# Recognising the Toxin HicA with a Nanobody

An arginine projects from a β-strand of the toxin HicA from Actinomycetes, offering a partner both a positive charge to pair with and a long side chain to lie against. The binder in this study is a 119-residue nanobody.

Target sequence: MGNEYQKSLKVLFKKLESEQGARIETRRKGWMIYPPDTSRSAVMIHKTPSDRRAWANMLSELRRSGFTV

Starting nanobody: QVQLQESGGGLVQAGGSLRLSCAASGSIFSIDGYGWYRQAPGKEREFVAAIRSNGILVYRDSVKGRFTISRDNAKNTVYLQMNSLKPEDTAVYYCAATFRRRGGFQNYWGQGTQVTVSS

A model of the two together, with the target as the first chain:
């Protein structure tokens, strides 16, 4: 069983892949999220949040790459 | 090296339809997906639609319900059916093939086909 962060990532990743066409690839420290428009920046998601603002910062990065979150 | 050839563009009145084709040849084994992009004069190239090898379809919001991307694997051809065309759809339409590369993904582009929608 994962922690609350891991559970939230699962829900988010399913939304990104199934609804928005993201490609998600596993990395040693987390995941790389690739938007379907490859001219947009990929977003690195870490397995361990760096601080309390990590979730909000991640969502901001995803929005800048064209995702609806 | 992959080669992409678009066709099917032309002049059409508003409310009309066109079907674009993109034939892929060459080194096509590692293609992860195809997409359609468009560029109007003086504007940046913008995403229109994509189809991935796993079957996921993605559309720009402004074309949802009007445009349909599809693929014929036997012919290595991708299509964009464009219905209910509007003057703002006027652009050069580019097919893109997306390849998996070390560190990410990269697009290769066709030469483009002009779509002009008159009012």
């Amino acid at each position: 069983m994962g922690n609350e962060y891991q559970k939230s990532l699962k829900v988010l990743f399913k939304k990104l892949e199934s609804e928005q066409g993201a490609r998600i690839e596993t990395r040693r420290k987390g995941w790389m999220i690739y938007p379907p428009d490859t001219s947009r920046s990929a977003v690195m998601i870490h397995k361990t949040p760096s601080d309390r603002r990590a979730w909000a910062n991640m969502l901001s990065e995803l929005r800048r790459s064209g995702f609806t979150v | 090296q992959v080669q992409l050839q678009e066709s099917g563009g032309g002049l059409v009145q508003a409310g009309g339809s066109l079907r674009l084709s993109c034939a892929a040849s060459g080194s096509i084994f590692s293609i992860d997906g195809y997409g359609w992009y468009r560029q109007a004069p003086g504007k940046e190239r913008e995403f229109v639609a994509a189809i991935r090898s796993n079957g996921i379809l993605v559309y720009r919001d402004s074309v949802k319900g009007r445009f349909t991307i599809s693929r014929d694997n036997a012919k290595n051809t991708v299509y964009l059916q464009m219905n209910s065309l509007k003057p703002e759809d006027t652009a050069v339409y580019y097919c893109a093939a997306t390849f998996r590369r070390r560190g990410g993904f990269q697009n290769y582009w066709g030469q483009g086909t002009q779509v002009t929608v008159s009012s």

Residues are numbered sequentially along each chain, not by an antibody scheme. All structures and effects on binding are computational predictions, not measurements.

That arginine is the target's Arg23. At the outset it forms a salt bridge with the binder's Asp32 in CDR1 and touches Arg52 in CDR2 and Thr98 and Phe105 in CDR3. Each trial mutates the best design so far, the incumbent, and is judged against it.

## Trial 1: I56Y and F105L

The binder's Ile56, in CDR2, has no steady partner, while Phe105 rests against the target's Arg23, Glu25 and Tyr34. I56Y with F105L is predicted to render the binder more potent than the starting design, and the pair is kept.

Leu105 retains the contacts with Arg23 and Tyr34 but leaves Glu25. Tyr56 grazes the target's Glu17, against which the binder's Val58 now settles. A smaller residue at 105 may let the nanobody seat better, though either mutation could be responsible.

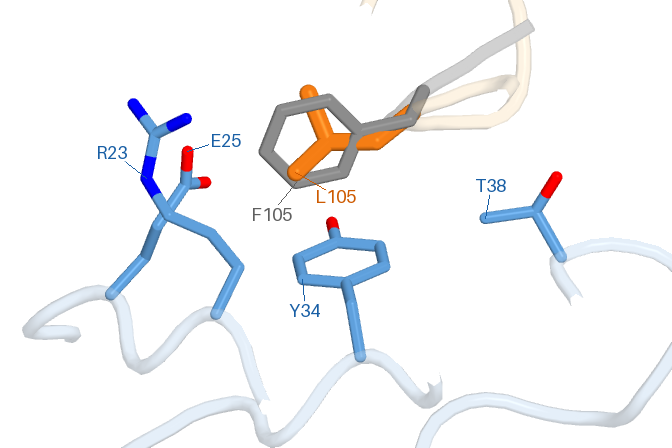
F105L beside target Arg23, Glu25, Tyr34 and Thr38, with the old side chain gray, the new one orange and target residues blue. Throughout, dashed lines are the polar contacts of just the one model drawn; the discussion ignores those that don't recur across predictions.

## Trial 2: G33R and Q106E

The binder's Gly33, in CDR1, makes no steady contact, and Gln106, in CDR3, only brushes the target's Thr38. With G33R and Q106E, predicted affinity falls steeply, and the incumbent stands.

No reliable pose emerges to explain the loss. One possibility is that another arginine is hard to accommodate while the binder's Arg52 and Arg100 already crowd the target's Arg23.

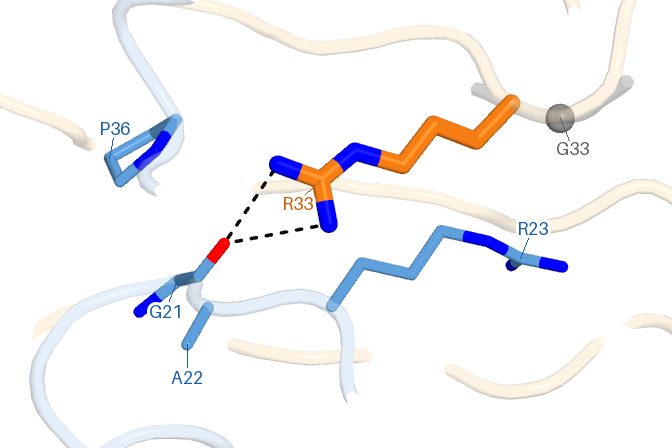
G33R with target Gly21, Ala22, Arg23 and Pro36.

## Trial 3: R52Q and Y56E

The binder's Arg52 lies against the target's Arg23 despite their like charges, and Tyr56 skims the target's Glu17. The variant carrying R52Q and Y56E is predicted to underperform the incumbent by far and is discarded.

Its placement is uncertain. Glu56 might be repelled by Glu17, and shortening residue 52 might sacrifice packing that nothing replaces.

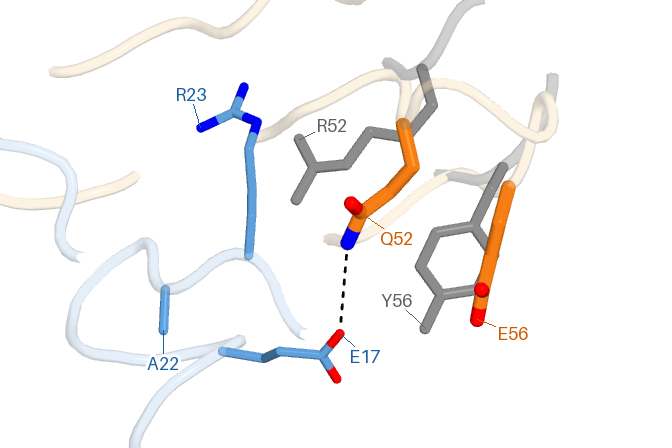
R52Q and Y56E with target Glu17, Ala22 and Arg23.

## Trial 4: Y59S and L105F

The binder's Tyr59, in CDR2, lightly touches the target's Ser18, while Leu105 meets the target's Arg23 and Tyr34. If we introduce Y59S and L105F, we can expect looser binding, so neither is kept.

Ser59 still grazes Ser18. Phe105 reaches the target's Glu25 again, but the binder's Asn107 loses its packing and backbone hydrogen bond with the target's Thr38. The ring may gain local contact at the cost of displacing the end of CDR3.

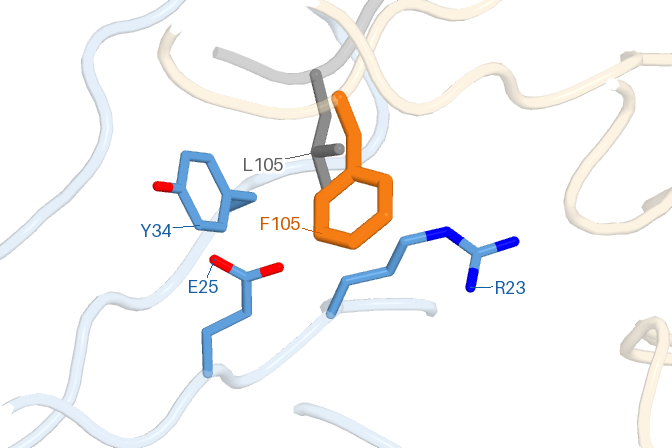
L105F with target Arg23, Glu25 and Tyr34.

## Trial 5: R100H and Q106I

In CDR3, the binder's Arg100 forms a salt bridge with the target's Glu25, and Gln106 brushes the target's Thr38. R100H with Q106I is predicted to make the binder far less potent, and the incumbent remains.

No dependable pose is found. Histidine is shorter than arginine and mostly neutral, so loss of the salt bridge is a plausible cause.

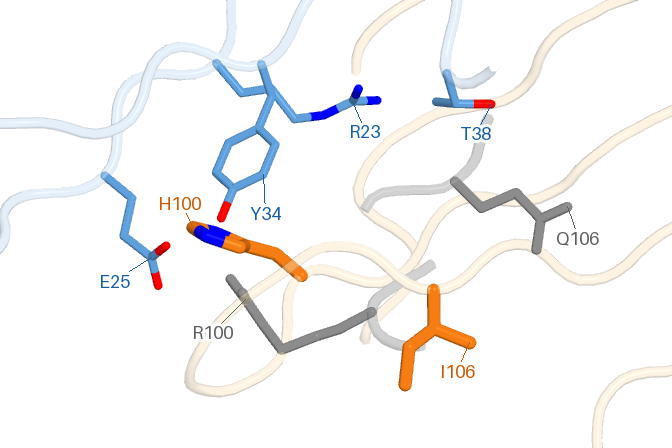
R100H and Q106I with target Arg23, Glu25, Tyr34 and Thr38.

## Trial 6: G33R and R52Q

The binder's Gly33 still lacks a partner, and Arg52 still presses on the target's Arg23. With G33R and R52Q together, computed affinity rises, and this variant becomes the incumbent.

Arg33 hydrogen-bonds to the backbone of the target's Gly21 and lies along Arg23. Gln52 now only grazes Arg23, and the binder's Leu105 loses contact with it. Each mutation was earlier part of a losing pair, which suggests that they depend on context: removing the charge at 52 may make room for a better-placed arginine at 33.

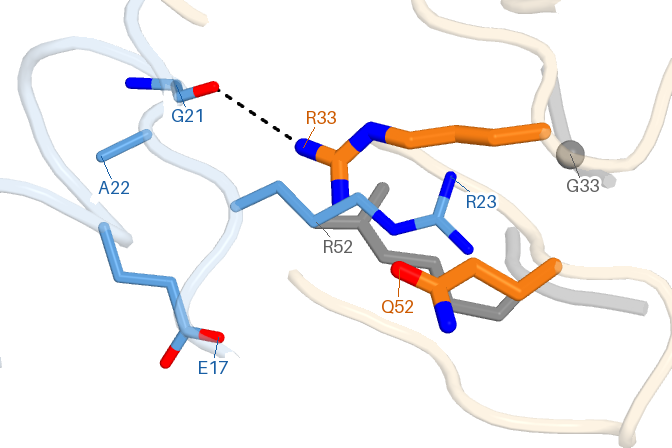
G33R and R52Q with target Glu17, Gly21, Ala22 and Arg23.

## Trial 7: D32S and L105Y

The binder's Asp32 pairs with the target's Arg23, and Leu105 rests on the target's Tyr34. Carrying D32S and L105Y, the binder underperforms the incumbent in predicted binding and is set aside.

Ser32 hydrogen-bonds to Arg23. Tyr105 spreads over the target's Arg23, Glu25 and Tyr34 and hydrogen-bonds to Glu25. These contacts may not repay the lost salt bridge, or the ring may itself be a burden.

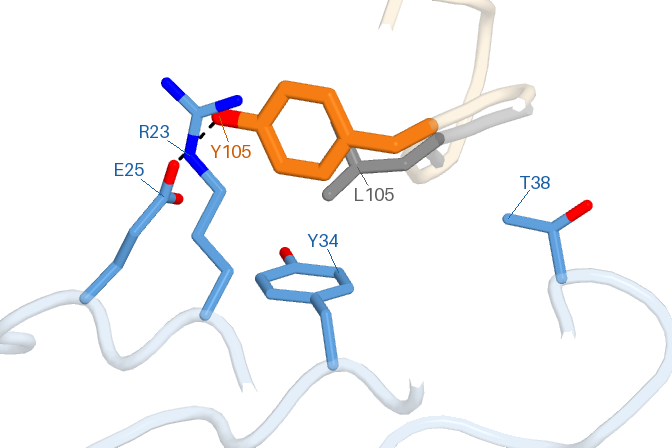
L105Y with target Arg23, Glu25, Tyr34 and Thr38.

## Trial 8: L105Y and Q106E

The binder's Leu105 meets the target's Tyr34, and Gln106 just reaches the target's Thr38. If we introduce L105Y and Q106E, the prediction is looser binding, and the incumbent holds.

Tyr105 hydrogen-bonds to the target's Arg23 and Glu25. The binder's Gln52 also engages Arg23, but its Arg33 loses packing there while staying close in like charge. Tyrosine may disturb the arrangement of the arginines, so added hydrogen bonds need not bring a net gain.

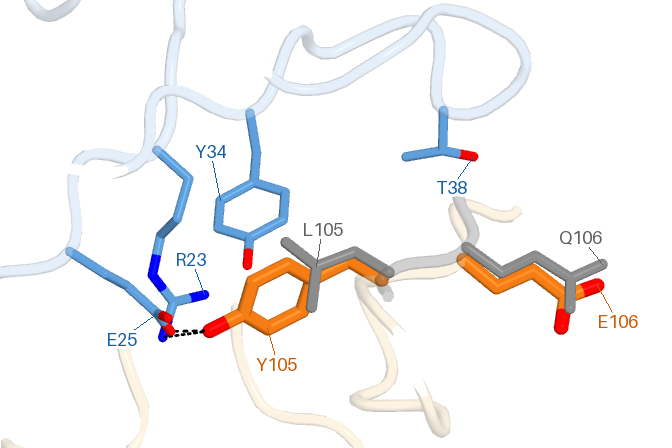
L105Y and Q106E with target Arg23, Glu25, Tyr34 and Thr38.

## Trial 9: R100V and Q106L

The binder's Arg100 bridges to the target's Glu25 but also sits near the target's Arg23 and Arg27. Gln106 skims the target's Thr38. R100V with Q106L is expected to render the binder much less potent, and both are dropped.

The complex cannot be modelled with confidence. Valine would remove both repulsion and salt bridge, and the bridge probably matters more, although a hydrophobic residue at 106 could also contribute.

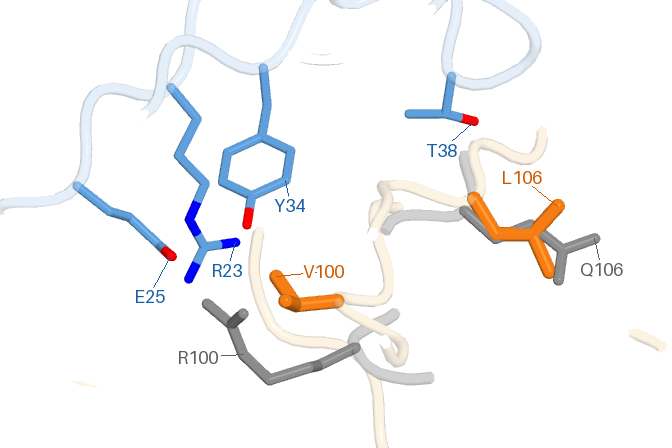
R100V and Q106L laid onto the earlier design's pose, with target Arg23, Glu25, Tyr34 and Thr38.

## Trial 10: R33G and L105F

The binder's Arg33 holds the target's Gly21 backbone and Arg23, while Leu105 touches the target's Tyr34. With R33G and L105F, modelled affinity drops sharply, leaving the incumbent in place.

The nanobody adopts a different pose, in which Gly33 has no steady contact and Phe105 meets the target's Arg23, Tyr34 and Thr38. With arginine at neither 33 nor 52, the binder may lack an anchor that sets its orientation.

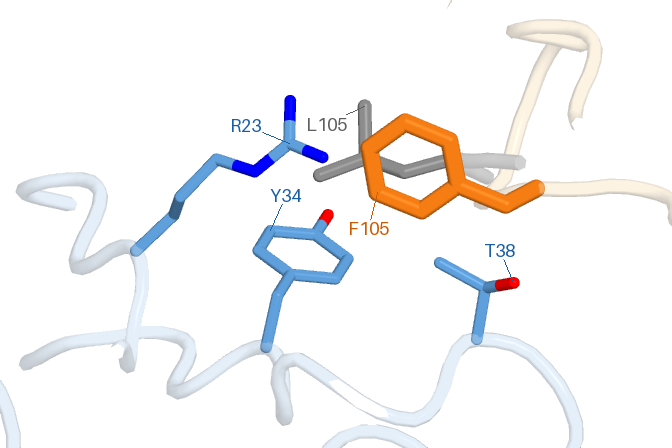
L105F with target Arg23, Tyr34 and Thr38.

## Trial 11: Q52S and V58Y

In CDR2, the binder's Gln52 grazes the target's Arg23, and Val58 sits against Glu17 and Ser18 of the target's helix. A binder bearing Q52S and V58Y is predicted to fall far short of the incumbent and is not retained.

There is no trustworthy pose to interpret. Tyrosine may be too large for the space that valine fills against the helix.

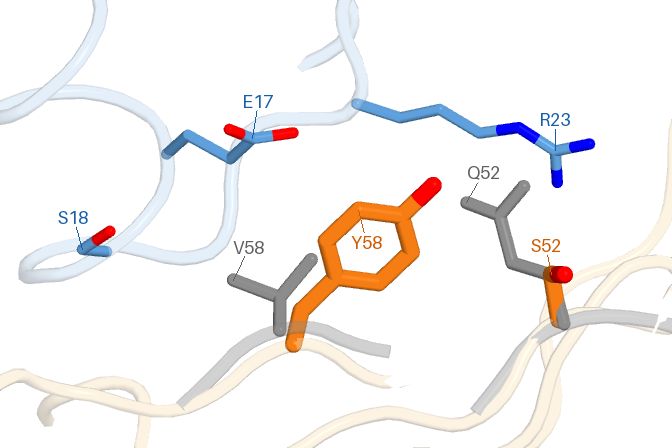
Q52S and V58Y laid onto the earlier design's pose, with target Glu17, Ser18 and Arg23.

## Trial 12: Q106E and N107S

The binder's Gln106 brushes the target's Thr38. Its neighbour Asn107 rests on Thr38, makes a backbone hydrogen bond to it, and also bonds to the backbone of the target's Pro36. If we introduce Q106E and N107S, we can expect tighter binding, and both join the incumbent.

Glu106 and Ser107 preserve those contacts. The binder's Leu105 gains a backbone hydrogen bond to Thr38, and its Gln52 settles onto the target's Arg23. The smaller serine may let the backbones approach, though glutamate could also help by offsetting the positive charge of CDR3.

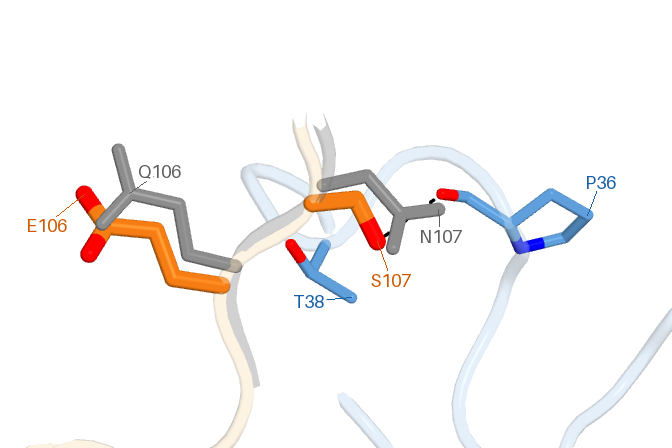
Q106E and N107S with target Pro36 and Thr38.

## Trial 13: R33Y and V58H

The binder's Arg33 engages the target's Gly21 and Arg23, and Val58 leans on the target's Glu17. R33Y with V58H is predicted to leave the binder far less potent, so the incumbent stays.

The pose is unresolved. Tyrosine probably cannot reproduce arginine's bond to the Gly21 backbone, and histidine again puts a ring where compact valine fits.

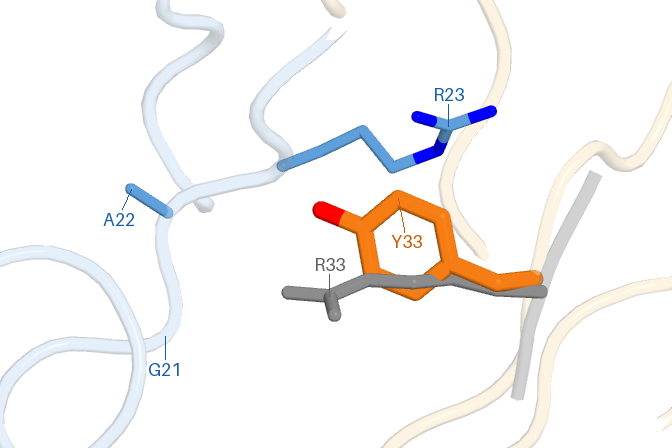
R33Y laid onto the earlier design's pose, with target Gly21, Ala22 and Arg23.

## Trial 14: Y59L and S107Y

The binder's Tyr59 skims the target's Ser18, while Ser107 bonds to the target loop at Pro36 and Thr38. With Y59L and S107Y, predicted affinity falls greatly, and the pair is rejected.

No confident arrangement emerges. A bulky residue at 107 could pry the backbones apart, although Tyr59 may also support the nanobody's own fold.

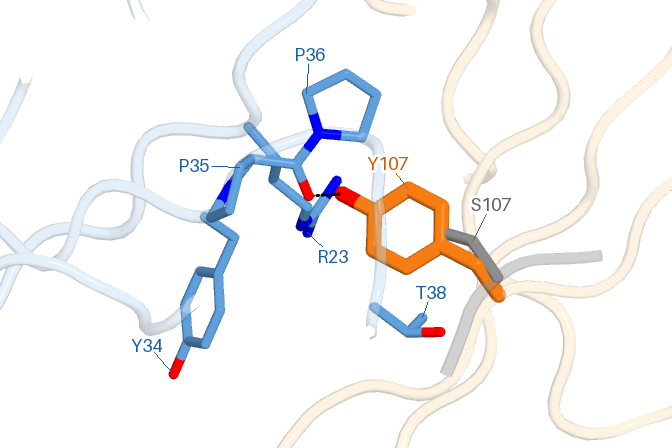
S107Y with target Arg23, Tyr34, Pro35, Pro36 and Thr38.

## Trial 15: Y56N and R100W

The binder's Tyr56 now lies against the target's Glu17 and hydrogen-bonds to it, while Arg100 pairs with the target's Glu25. The variant carrying Y56N and R100W trails the incumbent widely in computed binding and is discarded.

Its contacts cannot be assigned reliably. Tryptophan cannot supply the salt bridge, and asparagine may be too short to reach Glu17.

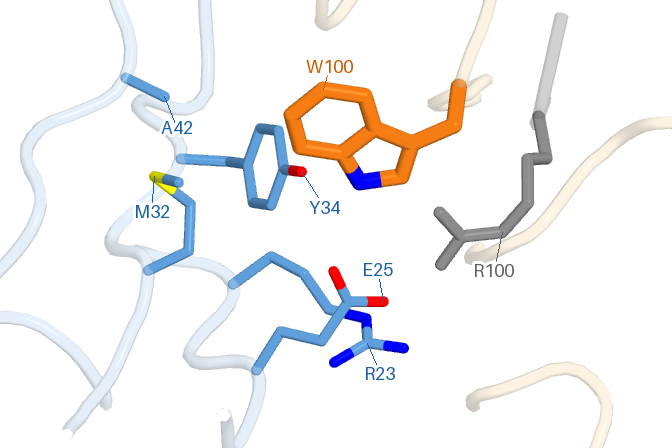
R100W laid onto the earlier design's pose, with target Arg23, Glu25, Met32, Tyr34 and Ala42.

## Trial 16: D32R and Y59V

The binder's Asp32 forms its salt bridge with the target's Arg23, and Tyr59 brushes the target's Ser18. If we introduce D32R and Y59V, we can expect much looser binding, so the incumbent is unchanged.

No reliable pose results. Reversing the charge at 32 probably turns attraction to Arg23 into repulsion, though the effect of Val59 cannot be separated.

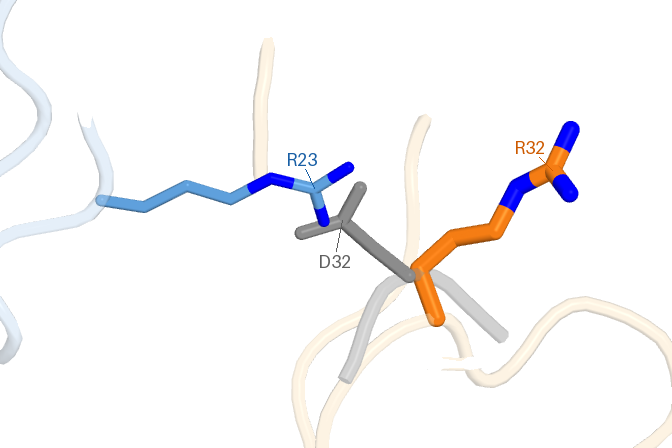
D32R with target Arg23.

## The resulting design

The best design is that of trial 12, which carries G33R, R52Q, I56Y, F105L, Q106E and N107S and is predicted to bind far better than the start.

Final nanobody: QVQLQESGGGLVQAGGSLRLSCAASGSIFSIDRYGWYRQAPGKEREFVAAIQSNGYLVYRDSVKGRFTISRDNAKNTVYLQMNSLKPEDTAVYYCAATFRRRGGLESYWGQGTQVTVSS

Its confidently modelled interface includes unmutated framework residues. The binder's Tyr37 hydrogen-bonds to the target's Gly21 backbone and, like its Trp109, rests on the target's Pro36. The binder's Phe47 and Arg60 bond to the backbone of the target's Glu19, and its Asp61 pairs with the target's Lys14.

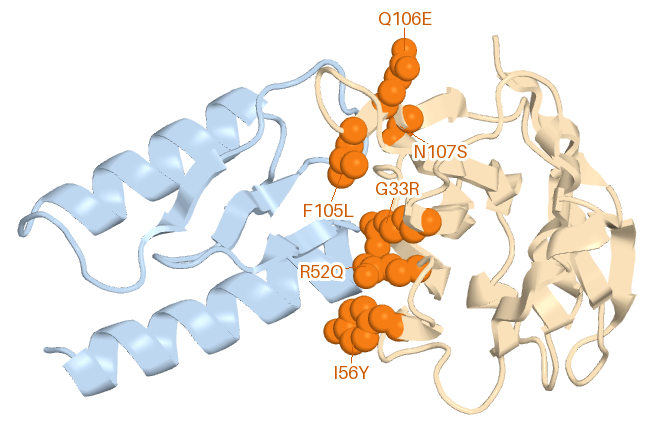
The whole final complex, with the target pale blue, the binder pale orange and side chains that differ from the start as orange spheres.

## What HicA wants from a binder

Because mutations come in pairs, preferences at single positions are inferences. Along the target's strand, the predictions favor complementary charges: aspartate at binder position 32 for Arg23, and arginine at 100 for Glu25. They also favor arginine at 33, reaching the target's Gly21 backbone, when neutral glutamine occupies 52.

Against the target's helix, they favor tyrosine at binder position 56 and compact valine at 58, with Tyr59 left intact. Near the target's Tyr34, Pro36 and Thr38, they favor leucine at 105 and a small serine at 107, accompanied by glutamate at 106.

The changes to avoid, on these predictions, are breaking either strand salt bridge, placing arginine at both 33 and 52 or at neither, and putting rings at 58, 105 or 107, even where a ring adds contacts.